Tuning an antibody Fv against a Bdellovibrio cupredoxin-like protein

The target is the EfeO-type cupredoxin-like domain-containing protein of an unclassified Bdellovibrio.

Target sequence (residues named without a prefix): MKKIFIALVAILNLQIAYAKDKPQTISLSVTENGFEPSEIKVKPGTHVILKVTRKTDQTCATEIQIKEKKIKQKLDKDKVATVDIGTLQKGDIRFACGMDMISGHIIAE

Starting Fv (heavy chain H: and light chain L:, each numbered sequentially): VH: QVQLVQSGAEVKKPGASVKVSCKASGYTFTDNSVHWVRQAPGQGLEYMGWIHPDYGASNYAQKFQGRVTMTRDTSISTVYMEVRRLRSDDTAVYYCATSADDEYVWGQGTLVTVSS VL: DIVMTQSPSSLSASVGDRVTITCRASQNIKHNLHWYQHEPGKAPKLLIYAADNLAGGVTSRFSGSGSGTDFTLTISTLQPEDFATYYCLQTVKFPPTFGGGTKVDIK

Predicted starting complex, target first:
Amino acid sequence: MKKIFIALVAILNLQIAYAKDKPQTISLSVTENGFEPSEIKVKPGTHVILKVTRKTDQTCATEIQIKEKKIKQKLDKDKVATVDIGTLQKGDIRFACGMDMISGHIIAE
Amino acid sequence: QVQLVQSGAEVKKPGASVKVSCKASGYTFTDNSVHWVRQAPGQGLEYMGWIHPDYGASNYAQKFQGRVTMTRDTSISTVYMEVRRLRSDDTAVYYCATSADDEYVWGQGTLVTVSS
Amino acid sequence: DIVMTQSPSSLSASVGDRVTITCRASQNIKHNLHWYQHEPGKAPKLLIYAADNLAGGVTSRFSGSGSGTDFTLTISTLQPEDFATYYCLQTVKFPPTFGGGTKVDIK
Repeated sequence: MKKIFIALVAILNLQIAYAKDKPQTISLSVTENGFEPSEIKVKPGTHVILKVTRKTDQTCATEIQIKEKKIKQKLDKDKVATVDIGTLQKGDIRFACGMDMISGHIIAE
Repeated sequence: QVQLVQSGAEVKKPGASVKVSCKASGYTFTDNSVHWVRQAPGQGLEYMGWIHPDYGASNYAQKFQGRVTMTRDTSISTVYMEVRRLRSDDTAVYYCATSADDEYVWGQGTLVTVSS
Repeated sequence: DIVMTQSPSSLSASVGDRVTITCRASQNIKHNLHWYQHEPGKAPKLLIYAADNLAGGVTSRFSGSGSGTDFTLTISTLQPEDFATYYCLQTVKFPPTFGGGTKVDIK
């Protein structure tokens, strides 16, 4: 009576390989205190997707702008907005509301 | 073009109230907050607070809490800023401002003079 | 509230001069510093946002630098139309707060 376990290990290795290049999803909230978190660090070459949820009406931030990427996305209360900002090179990408009164940034370093 | 047009100059006595209007055009009024800034004669710019027309939510700098009320009328795309219990040091030019269509737009300013 | 300290409070300079204005925050504001130009009788005008980004339609004679607590606005070649008062503004923590202003008089 012999059991062979080799095929399961091969399948797991293939699943790891197919997960290669998966975008990094980052959750972002808008509260009375602004964007949370307001600072995000990633490695250069990371494909970043923001999932943004406005959790309050007590904010001026009913949209998120990323001027460097020409992104402008309305933020409805309690609804997740998905913002694909693409692959980031070394640098600092700023996100803000209108009038730039609430902001944050993504640092690729 | 995005435009903010404010009501005209006002002269008030101490203890009175003033209500300044700011009419928006050229964008969807409910999409953006409106911010208020003032400048007293010989002084710098001073931030007062904001109102968001979509929900009518507002927030005021602590100095103005309890004396300032911001409201809006979405049917005429207008926000209002009221200062109660006026003092002589409330004499200032009051500005409304917004961000729309990738532009920062300011009203022309409203002079409020408080004198006995 | 975050206190913004501008220096100098006023200056006189000639057309063609390089002008430097500084702004110091009472705490770390990262890059959330903006520069406004204000002429008497006109609305304030945004020049620089997020420390070093030129606002749309603004001449490249203006530039900004700095991060954290220390920030600088530079006018590379002063022109007659640059006669105004300049304000820094922080937007990291409510309420936004302006610096005291720097009045630029053209000699």

Every structure and outcome here is a computed prediction, and none has been tested at the bench.

1. For the H:S58A/L:T91V variant, the predicted binding affinity declines. In the starting design, H:Ser58 in CDR-H2 only grazes the target's Gln58, while L:Thr91 in CDR-L3 hydrogen-bonds to the backbone of Asp100 and rests against Asp100 and Met101. Valine keeps threonine's shape but lacks its hydroxyl, which may be the cost. The variant cannot be placed reliably, however, and neither change is tested alone. The starting design remains the incumbent.

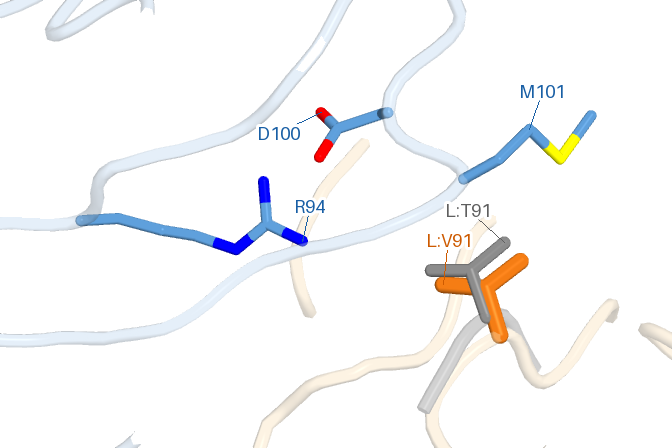
L:T91V is overlaid on the earlier design's pose, with the old side chain gray, the new one orange, and the target's Arg94, Asp100 and Met101 blue. Here and below, any dashes link polar atoms that lie close in one sampled model; the text counts only contacts that most of the models share.

2. The effect of H:W50F/H:S58K on predicted binding is positive. The smaller ring of H:Phe50 in CDR-H2 keeps tryptophan's contact with Thr59 and Cys60 but leaves Gln58, and H:Lys58 merely brushes Asp57 and Gln58. The Fv also shifts on the target: H:Asp54 gains a salt bridge to Lys74, H:Tyr104 hydrogen-bonds to Asp100, and H:Trp106 meets Met99. These gains may outweigh the losses, which include the salt bridge from L:Lys30 to Glu39. Both changes are carried forward.

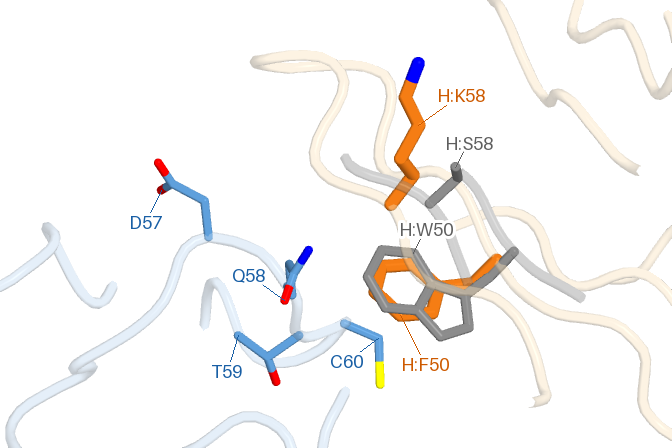
H:W50F/H:S58K is shown with the target's Asp57, Gln58, Thr59 and Cys60.

3. Introduce L:K30H/L:K93R and what you get is a predicted improvement in binding. L:Lys30 in CDR-L1 now only lies against Glu39, and histidine adds a hydrogen bond to that contact. In CDR-L3, arginine leans on Asn33 just as lysine does. Nearby, L:His31 gains a hydrogen bond to His105, and L:Thr91 settles against Asp100. Better polar pairing along CDR-L1 is a plausible reason, though the changes are not separated. Both join the incumbent.

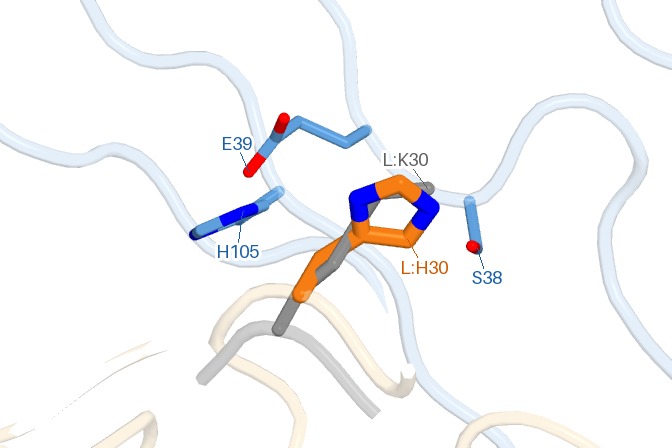
L:K30H is shown beside the target's Ser38, Glu39 and His105.

4. For the H:F50W variant, the predicted affinity declines sharply. Tryptophan touches Thr59 and Cys60 as phenylalanine does, but L:Phe94 loses its backbone hydrogen bond with Asn33 and its packing against Asn33 and Ile102. The larger ring seems to unsettle the fit of the neighbouring CDR-L3. This reversal isolates half of round 2 and supports H:Phe50, which stays.

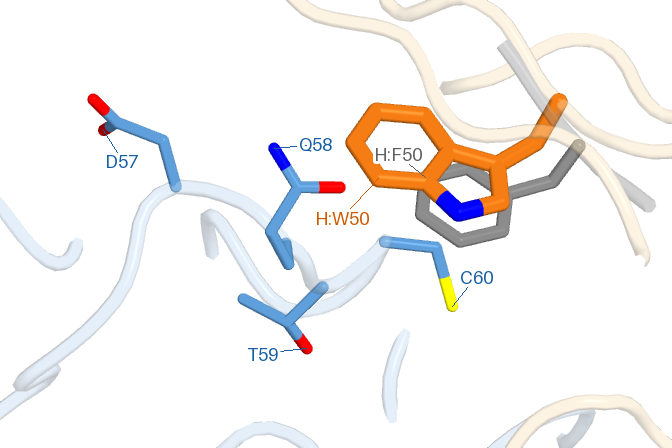
H:F50W is shown against the target's Asp57, Gln58, Thr59 and Cys60.

5. The computed effect of H:F50W/L:N32D on binding is strongly negative. In the incumbent, L:Asn32 in CDR-L1 hydrogen-bonds to Ser103 and the backbone of Gly104. Aspartate removes the amide's donor group and adds a charge, which could disrupt that pairing. Yet no dependable structure emerges, and replacing H:Phe50 with tryptophan is already very costly alone, so the aspartate's share is unknown. Neither change is kept.

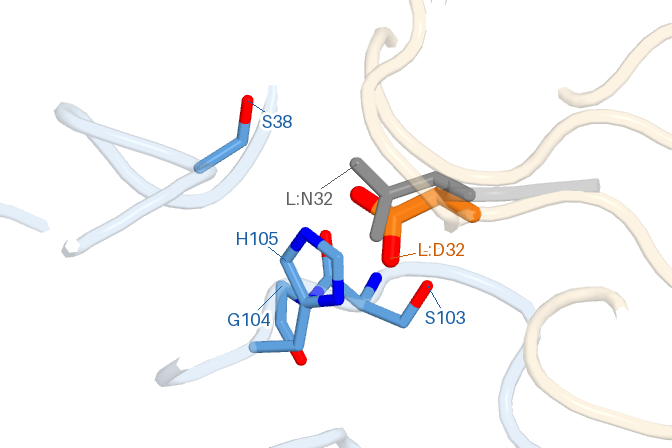
L:N32D is overlaid on the earlier design's pose, near the target's Ser38, Ser103, Gly104 and His105.

6. Introduce H:Y55R/H:Y104N and you get no real shift in predicted binding. H:Tyr55 in CDR-H2 rests on Thr62, whereas arginine finds no lasting partner. H:Tyr104 in CDR-H3 hydrogen-bonds to Lys67 and Asp100 and lies against Met99 and Asp100; asparagine keeps only the Met99 contact. The bond from L:His31 to His105 also goes. The contacts do not explain why these losses are tolerated, and the incumbent stands.

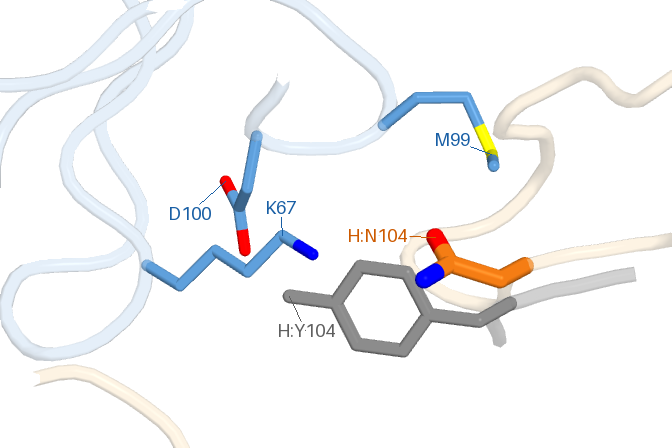
H:Y104N is shown with the target's Lys67, Met99 and Asp100.

7. For the L:H31N variant, the modelled affinity improves. Histidine at this CDR-L1 position hydrogen-bonds to Glu39 and His105 and touches Ile107. Asparagine keeps hold of His105, leaves Glu39 and Ile107, and bonds to Asp92 instead. A compact amide, able to both donate and accept, appears to suit this polar patch, even though H:Tyr104 loses its bond to Lys67 and L:His30 its bond to Glu39. The change is adopted.

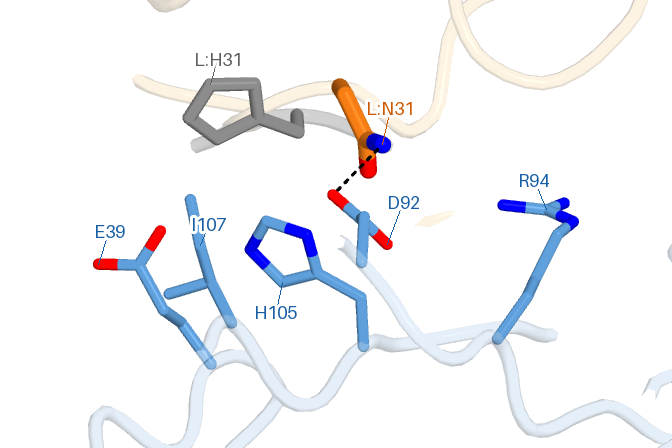
L:H31N is shown among the target's Glu39, Asp92, Arg94, His105 and Ile107.

8. The effect of H:Y55A on predicted binding is positive. In the current incumbent, H:Tyr55 leans on Lys74, while alanine makes no consistent contact with the target. Losing a contact does not itself explain a gain. Perhaps the ring hampers Lys74, the salt-bridge partner of H:Asp54, but that is conjecture. H:Ala55 goes forward.

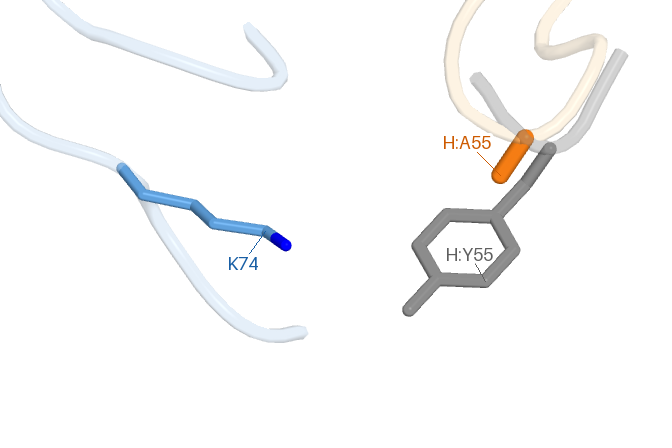
H:Y55A is shown next to the target's Lys74.

9. Introduce H:D102E and predicted binding stays about where it is. H:Asp102 in CDR-H3 only skims Lys67, and glutamate, with the same charge on a longer side chain, does no more. The extra reach apparently buys nothing at this edge of the interface, so the incumbent keeps its aspartate.

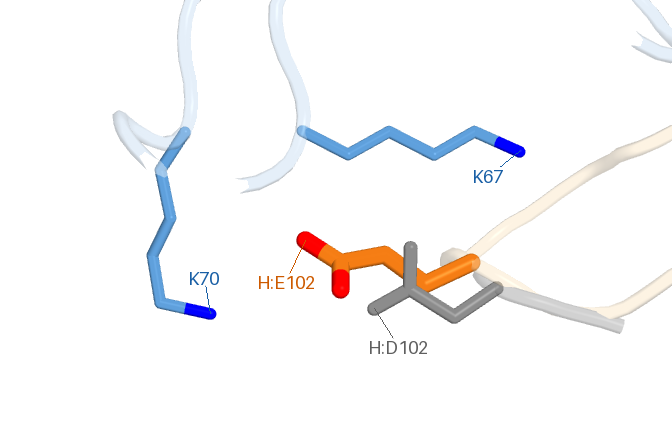
H:D102E is shown near the target's Lys67 and Lys70.

10. For the H:S99P/L:T91E variant, the predicted affinity falls steeply. H:Ser99 in CDR-H3 hydrogen-bonds to the backbone of the target's Met99. L:Thr91 sits against Asp100 and Met101, bonding to the Asp100 backbone and to Ser103. Proline removes a hydroxyl and constrains its loop, while glutamate would bring a negative charge close to Asp100. Either could be responsible, and the variant has no trustworthy placement to inspect. Both are dropped.

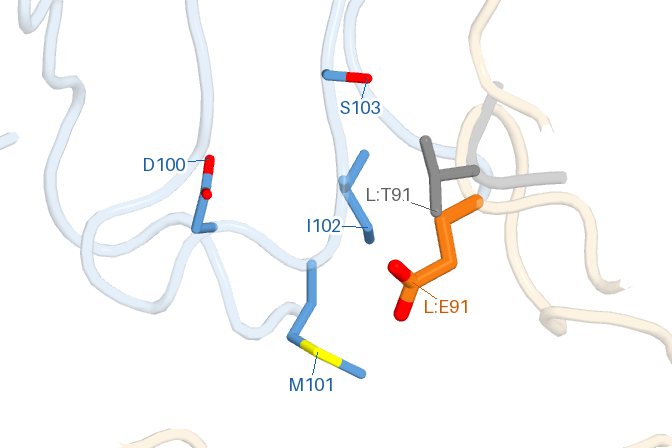
L:T91E is shown with the target's Asp100, Met101, Ile102 and Ser103.

11. The effect of H:F50T on computed binding is negative. Phenylalanine covers Thr59 and Cys60, but threonine reaches only Cys60. H:Ser33 now meets Cys60 too, and H:Asn59 bonds to the backbones of Glu32 and Gln58, while L:His30 loses a bond to Ser38. Read alongside round 4, this suggests a size window, with threonine too small and tryptophan too large. The incumbent retains H:Phe50.

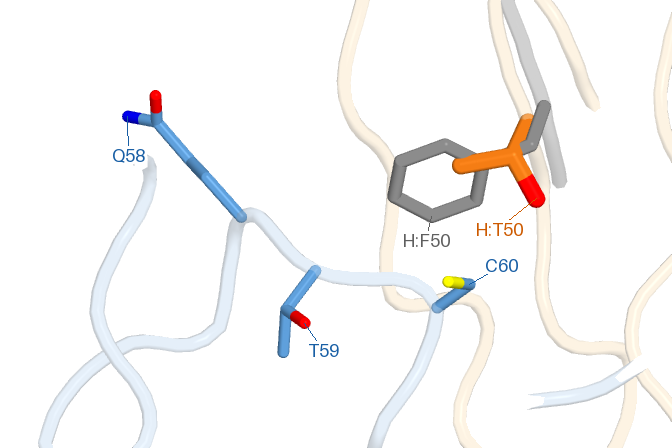
H:F50T is shown beside the target's Gln58, Thr59 and Cys60.

12. Introduce L:F94T and what you get is a large decline in predicted binding. Threonine preserves this CDR-L3 position's backbone bond and packing with Asn33, and even adds a hydrogen bond to the Glu32 backbone, but it no longer reaches Ile102. The bonds from H:Asp31 to Lys72 and from H:Ser99 to Met99 also disappear. A new polar contact seems a poor trade for a ring against a hydrophobic side chain. L:Phe94 stays.

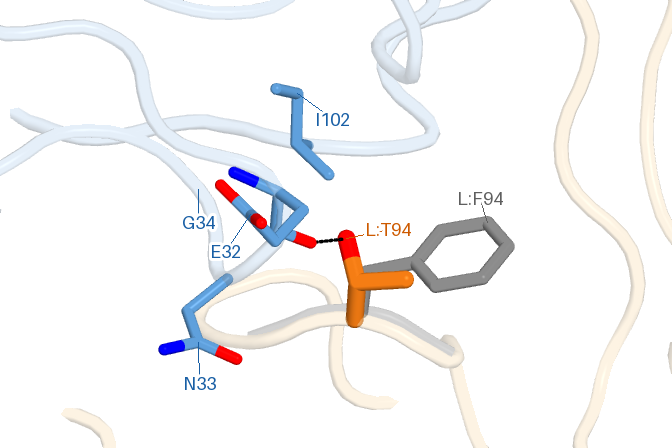
L:F94T is shown with the target's Glu32, Asn33, Gly34 and Ile102.

13. For the H:H52N variant, the expected affinity declines. H:His52 in CDR-H2 hydrogen-bonds to Thr62 and Glu63, whereas asparagine turns to the backbone of Thr59. H:Asp31 and H:Ser99 again lose their bonds. The substitution that helps in round 7 thus hurts here, probably because the shorter amide cannot span the partners that the imidazole reaches. The incumbent is unchanged.

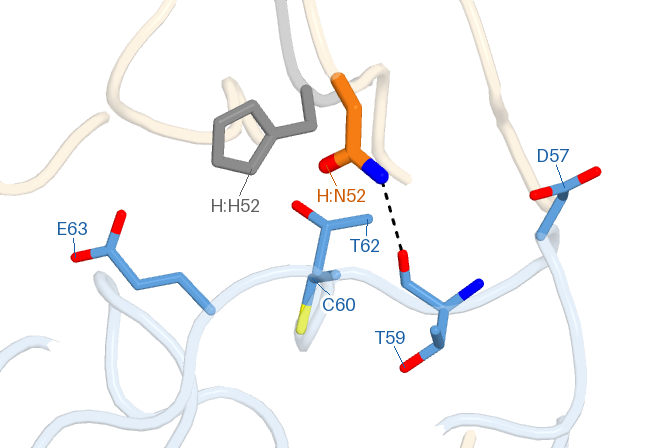
H:H52N is shown among the target's Asp57, Thr59, Cys60, Thr62 and Glu63.

14. The effect of L:P96W on modelled binding is strongly negative. L:Pro96 in CDR-L3 nestles against Met101, and tryptophan extends to Cys60 and Ile102 as well. Other contacts appear, including a salt bridge from H:Asp102 to Lys67. However, H:Asp31 and H:Asn32 lose their bonds to Lys72, and H:His35 loses its bond to the Gly98 backbone. The added bulk may lever CDR-H1 out of position, so broader contact need not mean better fit. The proline is kept.

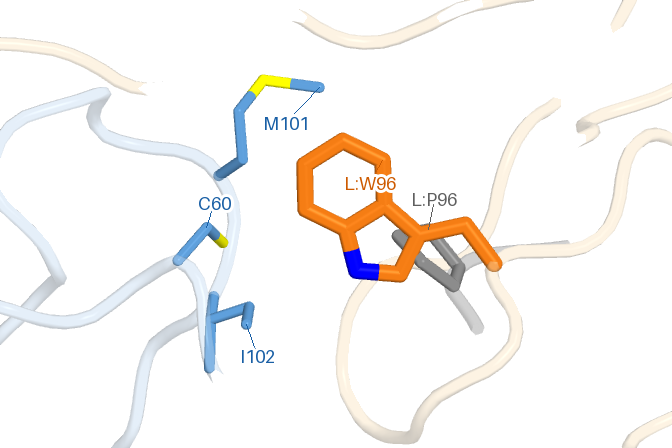
L:P96W is shown against the target's Cys60, Met101 and Ile102.

15. Introduce H:N32D/L:N31H and there is little shift in predicted binding. In CDR-H1, aspartate turns a hydrogen bond with Lys72 into a salt bridge and bonds to Gln65, but sits close to the like-charged Glu63. In CDR-L1, histidine still touches His105 but gives up the bonds that asparagine now makes to Asp92, Arg94 and His105. Given round 7, a heavy-chain gain may be cancelling a light-chain loss. Neither change is adopted.

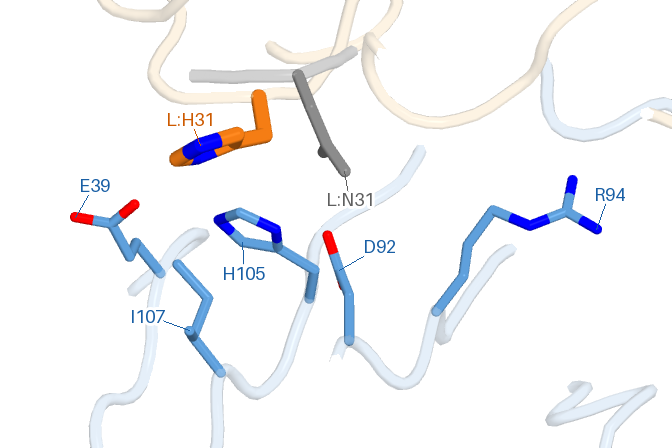
L:N31H is shown with the target's Glu39, Asp92, Arg94, His105 and Ile107.

16. For the H:N59L/L:R93L variant, the predicted affinity drops sharply. H:Leu59 in CDR-H2 keeps asparagine's contact with Gln58 and adds Glu32, and L:Leu93 lies against Asn33 as arginine does. Despite some gains elsewhere, hydrogen bonds vanish from H:Asp31 to Lys72, H:His35 to Gly98 and H:His52 to Glu63. Hydrophobic side chains may be ill suited to these polar neighbours, though neither can be blamed individually. The incumbent holds.

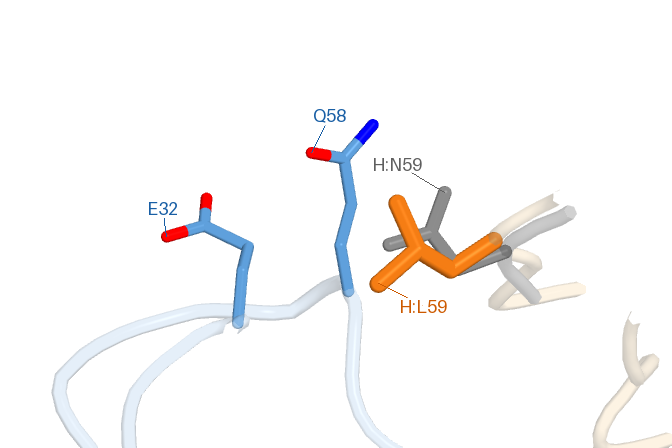
H:N59L is shown beside the target's Glu32 and Gln58.

The best design overall is the incumbent from round 8, which carries H:W50F/H:Y55A/H:S58K/L:K30H/L:H31N/L:K93R. It is predicted to bind far better than the starting Fv, and its interface is modelled with confidence.

Final sequence: VH: QVQLVQSGAEVKKPGASVKVSCKASGYTFTDNSVHWVRQAPGQGLEYMGFIHPDAGAKNYAQKFQGRVTMTRDTSISTVYMEVRRLRSDDTAVYYCATSADDEYVWGQGTLVTVSS VL: DIVMTQSPSSLSASVGDRVTITCRASQNIHNNLHWYQHEPGKAPKLLIYAADNLAGGVTSRFSGSGSGTDFTLTISTLQPEDFATYYCLQTVRFPPTFGGGTKVDIK

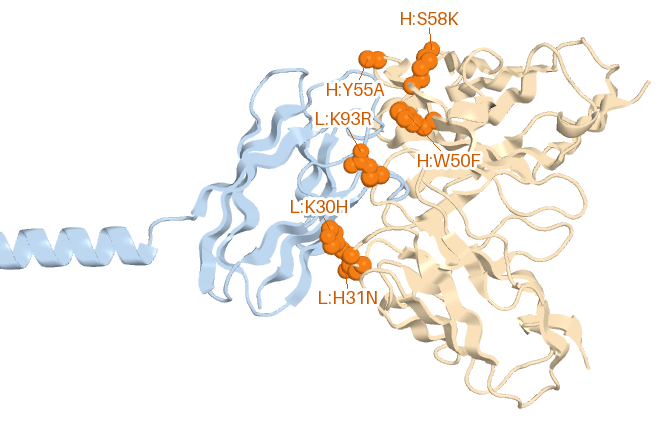
The whole final complex is shown with the target pale blue, the binder pale orange, and the side chains that differ from the start as orange spheres.

The predictions favor a binder that fits closely around the target's stretch from Gly98 to Ser103. H:His35, H:Ala97, H:Tyr104 and H:Trp106 surround Met99, while H:Tyr47, L:Leu89 and a compact L:Pro96 accommodate Met101. Phenylalanine is preferred at L:94, against Ile102, and at H:50, against Thr59 and Cys60. The small hydroxyl side chains of H:Ser99 and L:Thr91 look worth preserving, although they are only ever changed alongside another residue.

Around that core, the predictions favor well-matched polar groups: H:His52 for Thr62 and Glu63, H:Asp54 for Lys74, L:Asn31 for Asp92, Arg94 and His105, and L:Asn32 for Arg94 and Ser103. Alanine is preferred to tyrosine at H:55, and either acidic residue serves at H:102. They argue against tryptophan at H:50 or L:96, threonine in place of either phenylalanine, asparagine at H:52, and paired leucines at H:59 and L:93. They also suggest avoiding local gains that cost CDR-H1 its hydrogen bonds to Lys72 and Gly98.